A lone tryptophan, with its broad, flat ring, is the landmark of one surface patch on thioredoxin from Rhodopirellula. Thioredoxins are small redox proteins, and this one is our target for a nanobody (VHH) of 117 residues.

The target sequence: MEEDKPLMVVVGAPWCPACETLKKTTIANMQNSGELDGVSVALVDRDAEPELAKTLMENEKMIPQIILYSKTEDGRWSRRKLTGYQPVQPVRSLIKRVTATLGRG

The starting nanobody: QVQLQESGGGLVQAGGSLRLSCKASGIAFDGILMTWYRQAPGKERELVALIFFGGPTKTVDSVKGRFTISRDNVQNTVYLEMNNLKPEDTAVYYCNAYALLRSKTYWGQGTQVTVSS

Computed backbone of the complex, before any changes:
């Protein structure tokens, strides 16, 4: 039923101050404002789930990572990533870029 | 209460195929990440494949092209289609669900896959 929702995966660790700040400020603020209501969010702890995190992070090893998956109009999944701490505006812009479905304005 | 139930394991000859199933119940959330892990005797548990709810899939290099993960949205079931099986694929296969926003995981009981030469 929600299989076409964008999926945001946040990879971090509890010892990582930038990761905790991202989770506790940027992500929390966007959740509270309702900006993430149309987005599925998964929080992955790199140390608790090392093989999963390695698979999701691919070649990049820096944390936090925000990985956004979205289904394009042709039915394929696209993947976009932000690395390091991010305030709300870059994350908001990333979400808007992948949720734009306007064929014409 | 979240429960994961694996099935479909068994004994198969090398070159054969099996389809594992993982039925999830008690999950009320969107955006559950489902994974298959395996653990061979004397080895550490390793990730095999993942699928986001309604989303992208990924398999690890050692099984790329032989294993396919998929999901039945009506049955809330995740499958692992295993083809061209080799003796080194022998392991207990575990299903894992990763709940959004709570950073919490759930494990199934495991299903044995044995590939004879």
């Amino acid at each position: 039923m929600e299989e076409d929702k964008p999926l945001m995966v946040v990879v971090g660790a509890p010892w990582c101050p930038a990761c905790e700040t991202l989770k506790k400020t940027t992500i929390a603020n966007m959740q509270n404002s309702g900006e993430l209501d149309g987005v599925s969010v998964a929080l992955v702890d790199r140390d608790a789930e090392p093989e999963l995190a390695k698979t999701l992070m691919e070649n990049e090893k820096m944390i936090p990572q925000i990985i956004l998956y979205s289904k394009t109009e042709d039915g394929r999944w696209s993947r976009r990533k932000l690395t390091g701490y991010q305030p709300v505006q870059p994350v908001r812009s990333l979400i808007k870029r992948v949720t734009a479905t306007l064929g014409r304005g | 209460q979240v429960q994961l139930q694996e099935s479909g394991g068994g004994l198969v000859q090398a070159g054969g195929s099996l389809r594992l199933s993982c039925k999830a119940s008690g999950i009320a959330f969107d955006g559950i990440l489902m994974t298959w892990y395996r653990q061979a005797p004397g080895k550490e548990r390793e990730l095999v494949a993942l699928i986001f709810f309604g989303g992208p899939t990924k398999t690890v290099d050692s099984v790329k092209g032989r294993f396919t993960i998929s999901r039945d949205n009506v049955q809330n079931t995740v499958y692992l289609e295993m083809n061209n099986l080799k003796p080194e694929d022998t392991a207990v296969y575990y299903c894992n669900a990763y709940a959004l926003l709570r950073s919490k995981t759930y494990w199934g009981q495991g299903t044995q896959v044995t590939v004879s030469s």

All the structures and outcomes here are computed, and none has been measured. Numbering runs sequentially along each chain, without an antibody numbering scheme, and CDR1 to CDR3 are the nanobody's binding loops. Each mutant is built on the best design so far, the reference, and compared with it. The first reference is the starting nanobody, which has no reliable predicted position on the target.

## Mutant 1: histidine at 52

What does Phe52→His do in the binder's CDR2?

Prediction: The modelled interaction gets weaker. Histidine keeps a flat ring but is smaller and more polar than phenylalanine. Neither version docks convincingly, so there are no contacts to explain the difference.

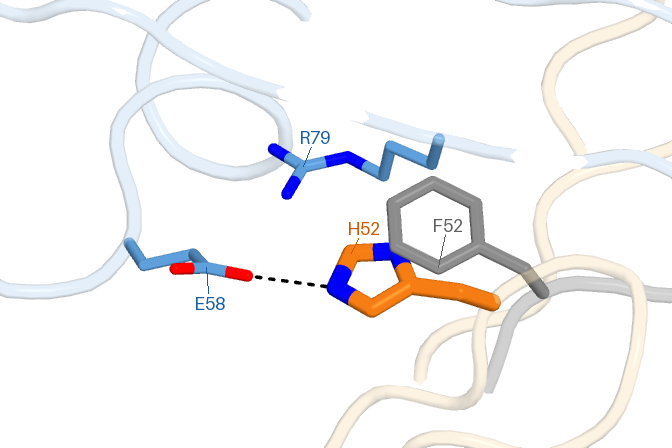
Phe52→His by target Glu58 and Arg79, with the old binder overlaid on the new pose; in close-ups the old side chain is gray, the new one orange and target residues blue. In every panel, a dashed line is a polar contact in that particular model; some don't hold up in repeat predictions, and the text doesn't count them.

## Mutant 2: CDR1 and CDR2

How does the binder respond to Gly31→Glu/Leu50→Ile/Phe53→Met?

Prediction: It makes a weaker modelled interaction. CDR1 gains a negative charge, while CDR2 gains a side chain that branches near the backbone and loses an aromatic ring. The placement stays uncertain, and no swap can be singled out.

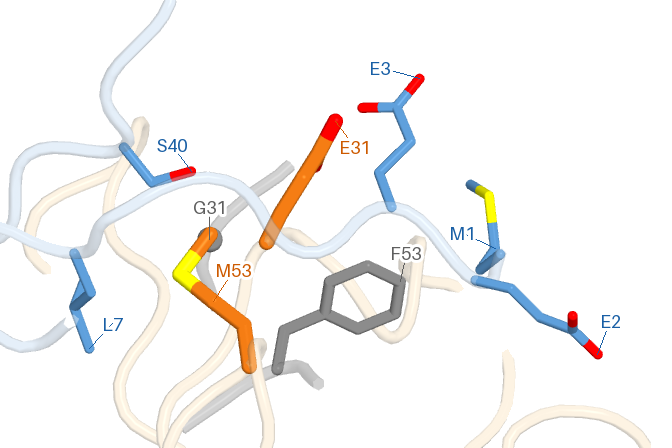
Phe53→Met and Gly31→Glu with target Met1, Glu2, Glu3, Leu7 and Ser40.

## Mutant 3: two leucines and a histidine

What comes of Gly55→Leu/Lys58→His in CDR2, together with Tyr98→Leu in CDR3?

Prediction: The modelled interaction weakens. The binder gives up a flexible glycine, a positive charge and an aromatic ring all at once. With no dependable pose on either side, the cause stays open.

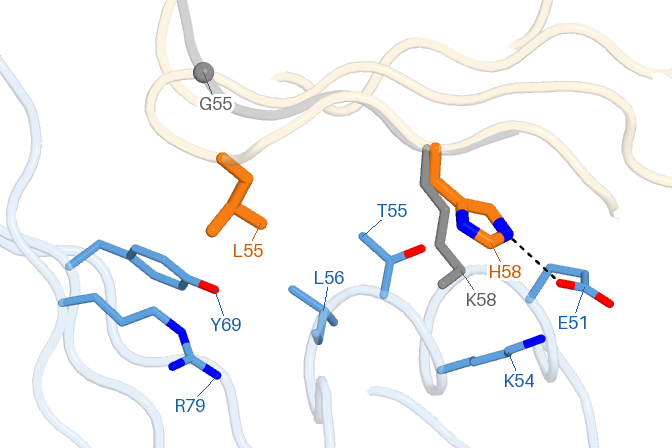
Lys58→His and Gly55→Leu near target Thr55, Leu56, Tyr69 and Arg79, with the old binder overlaid on the new pose.

## Mutant 4: alanine at 52

What if Phe52→Ala cuts this binder side chain down to a methyl group?

Prediction: The result is a weaker modelled interaction. Both alanine and histidine offer less nonpolar surface than phenylalanine, which might matter, but there is no trustworthy structure to test that against.

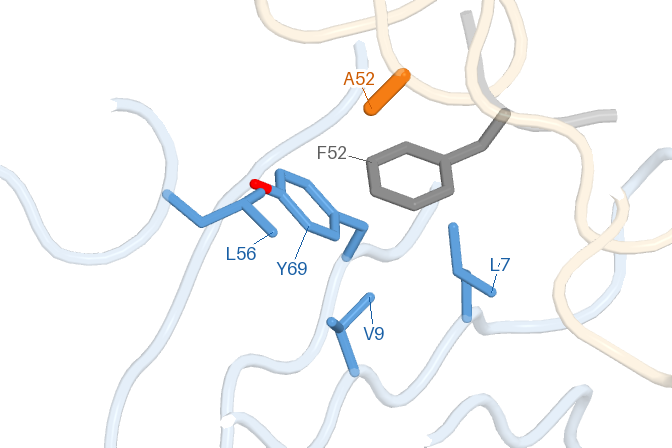
Phe52→Ala with target Leu7, Val9, Leu56 and Tyr69.

## Mutant 5: CDR2 and CDR3

What is the effect of Leu50→His/Leu100→Trp/Ser103→Glu?

Prediction: Together they weaken the modelled interaction. The binder's CDR2 becomes more polar, and CDR3 takes on a large ring and an acid. The mutant finds no settled position, so we learn little about each swap.

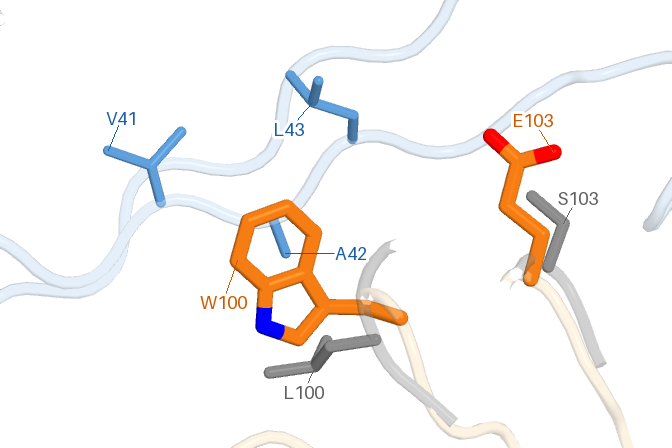
Leu100→Trp and Ser103→Glu near target Val41, Ala42 and Leu43, with the old binder overlaid on the new pose.

## Mutant 6: a swap in each loop

How does Gly31→Ala/Leu50→Met/Ser103→Asp fare?

Prediction: The modelled interaction is weaker, and the docking remains unresolved. All three mutants that replace binder Leu50 have fallen behind, but each carries other swaps, so that does not prove the leucine is needed.

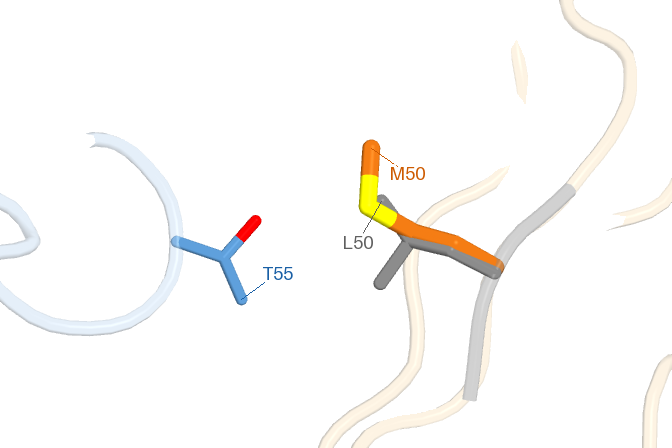
Leu50→Met beside target Thr55, with the old binder overlaid on the new pose.

## Mutant 7: proline, aspartate and leucine

What happens with Gly31→Pro/Leu33→Asp in CDR1, plus Phe52→Leu in CDR2?

Prediction: The modelled interaction loses strength. Proline restricts the binder's backbone, aspartate puts charge where there was a greasy side chain, and leucine removes a ring. Any of these could cost something, and no credible pose tells them apart.

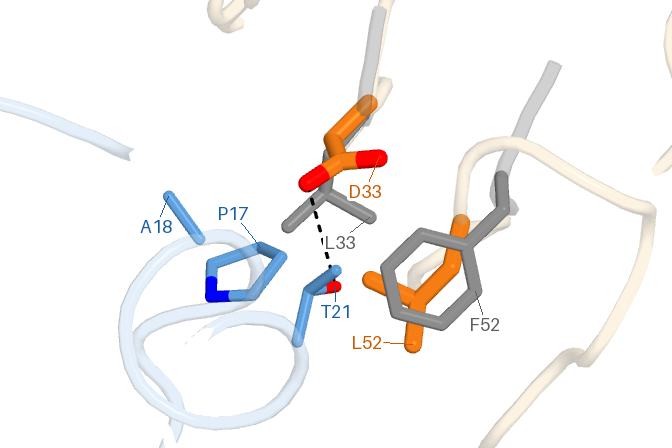
Phe52→Leu and Leu33→Asp with target Pro17, Ala18 and Thr21, the old binder overlaid on the new pose.

## Mutant 8: tyrosine at 52

What does adding a hydroxyl through Phe52→Tyr do?

Prediction: It weakens the modelled interaction, again without a reliable placement. Histidine, alanine and tyrosine have each trailed phenylalanine as single swaps. A reasonable inference is that binder position 52 prefers a side chain that is both large and wholly nonpolar.

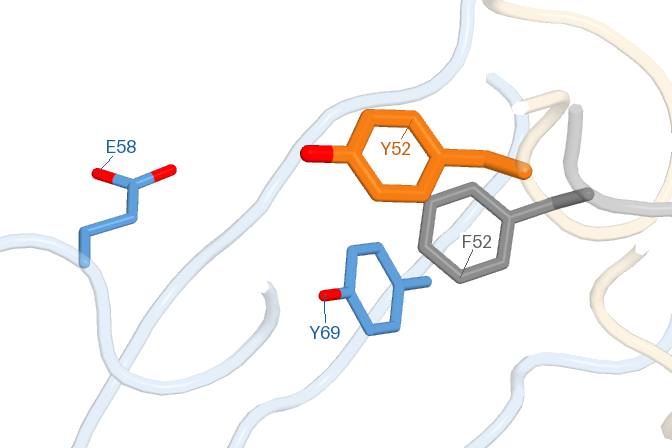
Phe52→Tyr near target Glu58 and Tyr69, with the old binder overlaid on the new pose.

## Mutant 9: leucine at 54

What follows from Gly54→Leu in CDR2?

Prediction: The modelled interaction gets weaker. Leucine adds nonpolar bulk where the binder had no side chain, and it limits how the loop can bend. There are no dependable contacts to say whether either matters.

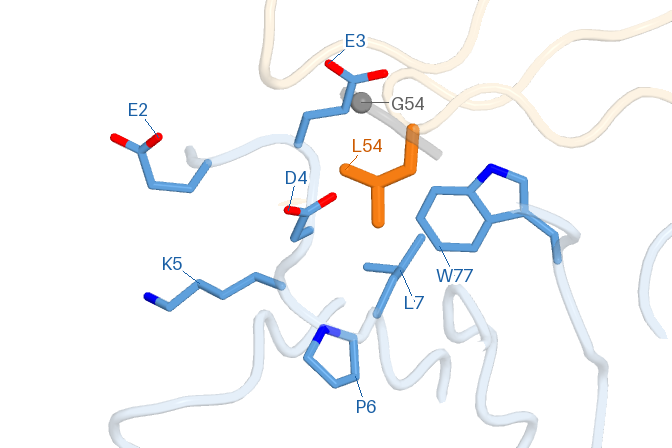
Gly54→Leu with target residues Glu2 through Leu7 and Trp77.

## Mutant 10: serine at 54

And what about Gly54→Ser at the same position?

Prediction: The modelled interaction is essentially unchanged. This mutant does have a pose we can read, in which binder Ser54 grazes target Glu2, Glu3, Lys5, Leu7 and Trp77. That partly charged setting may tolerate a small polar group better than leucine. The starting nanobody remains the reference.

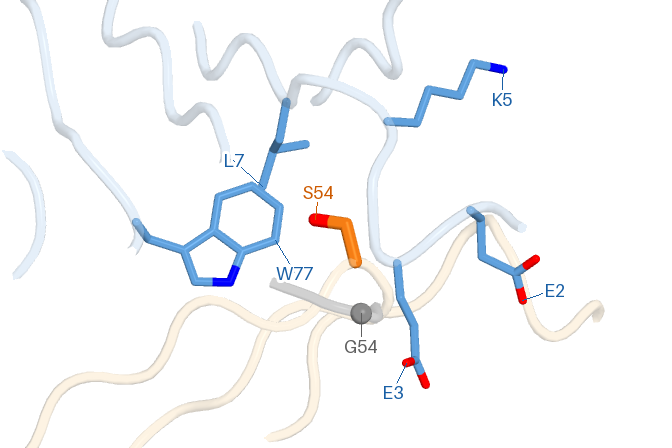
Gly54→Ser with target Glu2, Glu3, Lys5, Leu7 and Trp77.

## Mutant 11: glutamate at 58

What does reversing a CDR2 charge with Lys58→Glu do?

Prediction: The modelled interaction gets stronger. Where the lysine version had no settled pose, the binder's new glutamate forms a salt bridge with target Arg79 and a hydrogen bond to target Tyr69. It also lies close to the target's own Glu58, a like charge.

The attraction to arginine appears to outweigh that repulsion, and neither lysine nor histidine could offer such a pairing. This single swap is carried forward as the new reference.

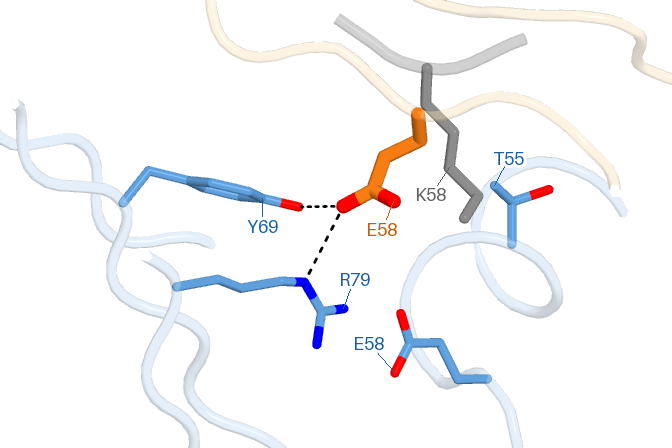
Lys58→Glu with target Thr55, Glu58, Tyr69 and Arg79.

## Mutant 12: positions 54, 56 and 103

What do Gly54→Asn/Pro56→Ala in CDR2 and Ser103→Lys in CDR3 do together?

Prediction: They strengthen the modelled interaction. Binder Gly54 only brushed target Glu2, Glu3 and Trp77. Asn54 makes a backbone-to-backbone hydrogen bond with target Asp4, hydrogen-bonds to the backbone of Lys5, and rests against Leu7 and Trp77. Binder Ala56 lies on target Tyr69 and Trp77 just as the proline did, while position 103 has no lasting contact before or after.

Nearby, binder Phe53 now reaches target Ser40, and the backbone of binder Gly55 hydrogen-bonds to Trp77. Asparagine may suit position 54 because it can hydrogen-bond to the exposed backbone here, which leucine's side chain cannot and the shorter serine may not reach. Losing the proline could also let the loop adjust, so the credit is shared. All three swaps join the reference.

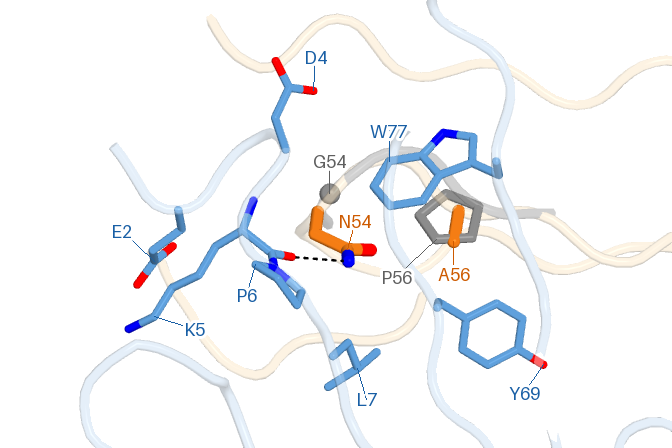
Gly54→Asn and Pro56→Ala with target Asp4, Lys5, Leu7, Tyr69 and Trp77.

## Mutant 13: branched side chains

How does the reference take Phe52→Ile/Phe53→Ile in CDR2, with Leu101→Val in CDR3?

Prediction: The modelled interaction becomes much weaker. In the reference, binder Phe52 nestles among target Leu7, Val9, Leu56 and Tyr69, and Phe53 covers Leu7 and Ser40. Binder Leu101 has no stable contact. The mutant no longer docks reliably.

Isoleucine is nonpolar too, but it is shorter and lacks a flat face. The lost rings are the likeliest cause, though neither is tested alone here.

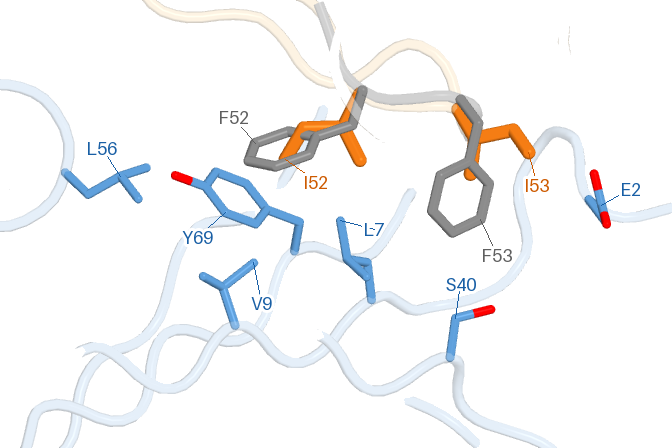
Phe52→Ile and Phe53→Ile overlaid on the reference pose, with target Leu7, Val9, Ser40, Leu56 and Tyr69.

## Mutant 14: aromatics in CDR2

What is the outcome of Phe52→Tyr/Asn54→Tyr/Ala56→Phe?

Prediction: The modelled interaction weakens sharply. The well-defined pose disappears, and with it Phe52's nonpolar contacts, Asn54's hydrogen bonds to the target backbone and Ala56's fit against target Tyr69 and Trp77.

Large rings at binder positions 54 and 56 may crowd a loop that already lies close to the target. Tyrosine at 52 was also unfavorable alone, so all three swaps are suspects.

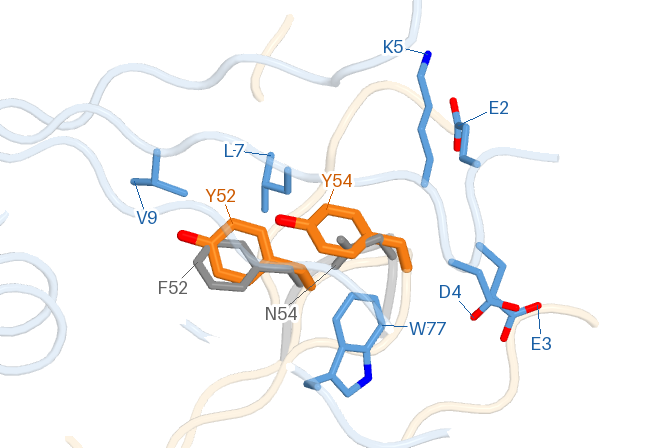
Asn54→Tyr and Phe52→Tyr overlaid on the reference pose, with target Asp4, Lys5, Leu7, Val9 and Trp77.

## Mutant 15: phenylalanine at 100

What does Leu100→Phe do in CDR3?

Prediction: The modelled interaction gets much stronger. Binder Leu100 touched target Ala42, and the phenylalanine extends along that strand to Val44 as well. Binder Tyr98 loses its contact with target Leu52, evidently an affordable trade.

The ring probably covers this nonpolar stretch more fully than leucine does. That need not mean bigger is always better: tryptophan appeared here in a weaker mutant, although with other swaps and on the starting design. Phe100 enters the reference.

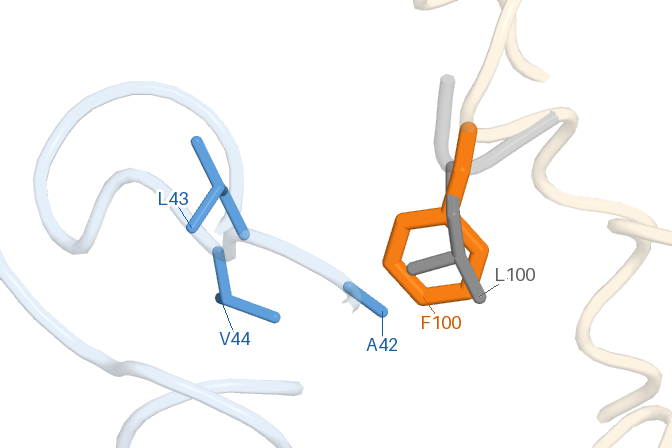
Leu100→Phe with target Ala42, Leu43 and Val44.

## Mutant 16: CDR1 and CDR3

What happens with Ala28→Thr/Asp30→Arg in CDR1 and Leu101→Asp in CDR3?

Prediction: The modelled interaction grows stronger. Binder positions 28 and 101 make no consistent contact in either version. Asp30 skimmed target Glu2, and Arg30 skims Met1 instead. Elsewhere, binder Phe53 gains a contact with target Ala42.

These contacts explain little. Exchanging an acid for a base near the target's acidic Glu2, Glu3 and Asp4 may help, but no mutant isolates that swap. All three are kept.

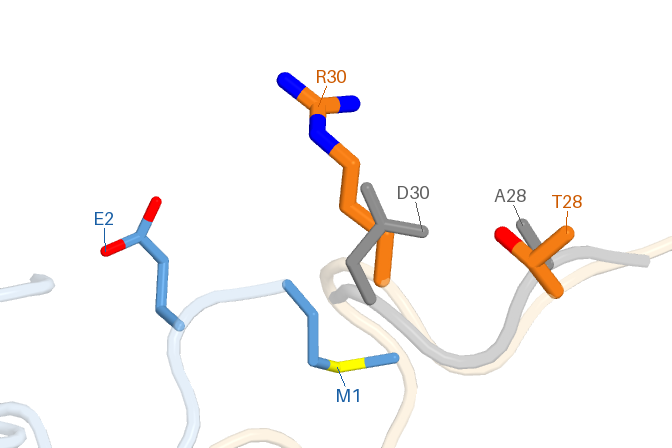
Asp30→Arg and Ala28→Thr with target Met1 and Glu2.

## What this target wants

Mutant 16 is the best design overall, with a far stronger modelled interaction than the start and a confidently predicted interface. It carries Ala28→Thr/Asp30→Arg/Gly54→Asn/Pro56→Ala/Lys58→Glu/Leu100→Phe/Leu101→Asp/Ser103→Lys.

Its sequence: QVQLQESGGGLVQAGGSLRLSCKASGITFRGILMTWYRQAPGKERELVALIFFNGATETVDSVKGRFTISRDNVQNTVYLEMNNLKPEDTAVYYCNAYAFDRKKTYWGQGTQVTVSS

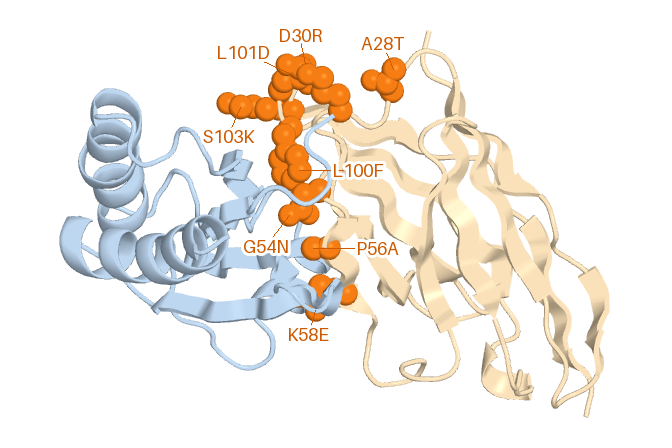
The final complex, with the target pale blue, the binder pale orange and side chains that differ from the start as orange spheres.

The predictions favor a binder anchored by nonpolar rings. In CDR2, Phe52 fits among target Leu7, Val9, Leu56 and Tyr69, while Phe53 spans Leu7, Ser40 and Ala42. In CDR3, Phe100 lies on target Ala42 and, in the final model, Leu43.

Around those rings, the predictions favor compact residues and matched polar groups. Binder Asn54 hydrogen-bonds to the backbone of target Asp4 and Lys5, Gly55 and Ala56 sit close against target Trp77, and an acid at binder position 58 pairs with target Arg79 and Tyr69.

Unchanged residues complete the modelled interface. Binder Leu33, Tyr37 and Leu47 meet the target helix at Leu52, Glu51 and Thr55. Binder Tyr98 and Thr105 engage target Glu49, and framework Asn73 hydrogen-bonds to target Glu3.

The predictions argue against a smaller or more polar side chain at binder position 52, leucine at 54 and lysine at 58. On the less direct evidence of combined swaps, they also discourage removing the ring at 53 or crowding positions 54 to 56 with bulky side chains.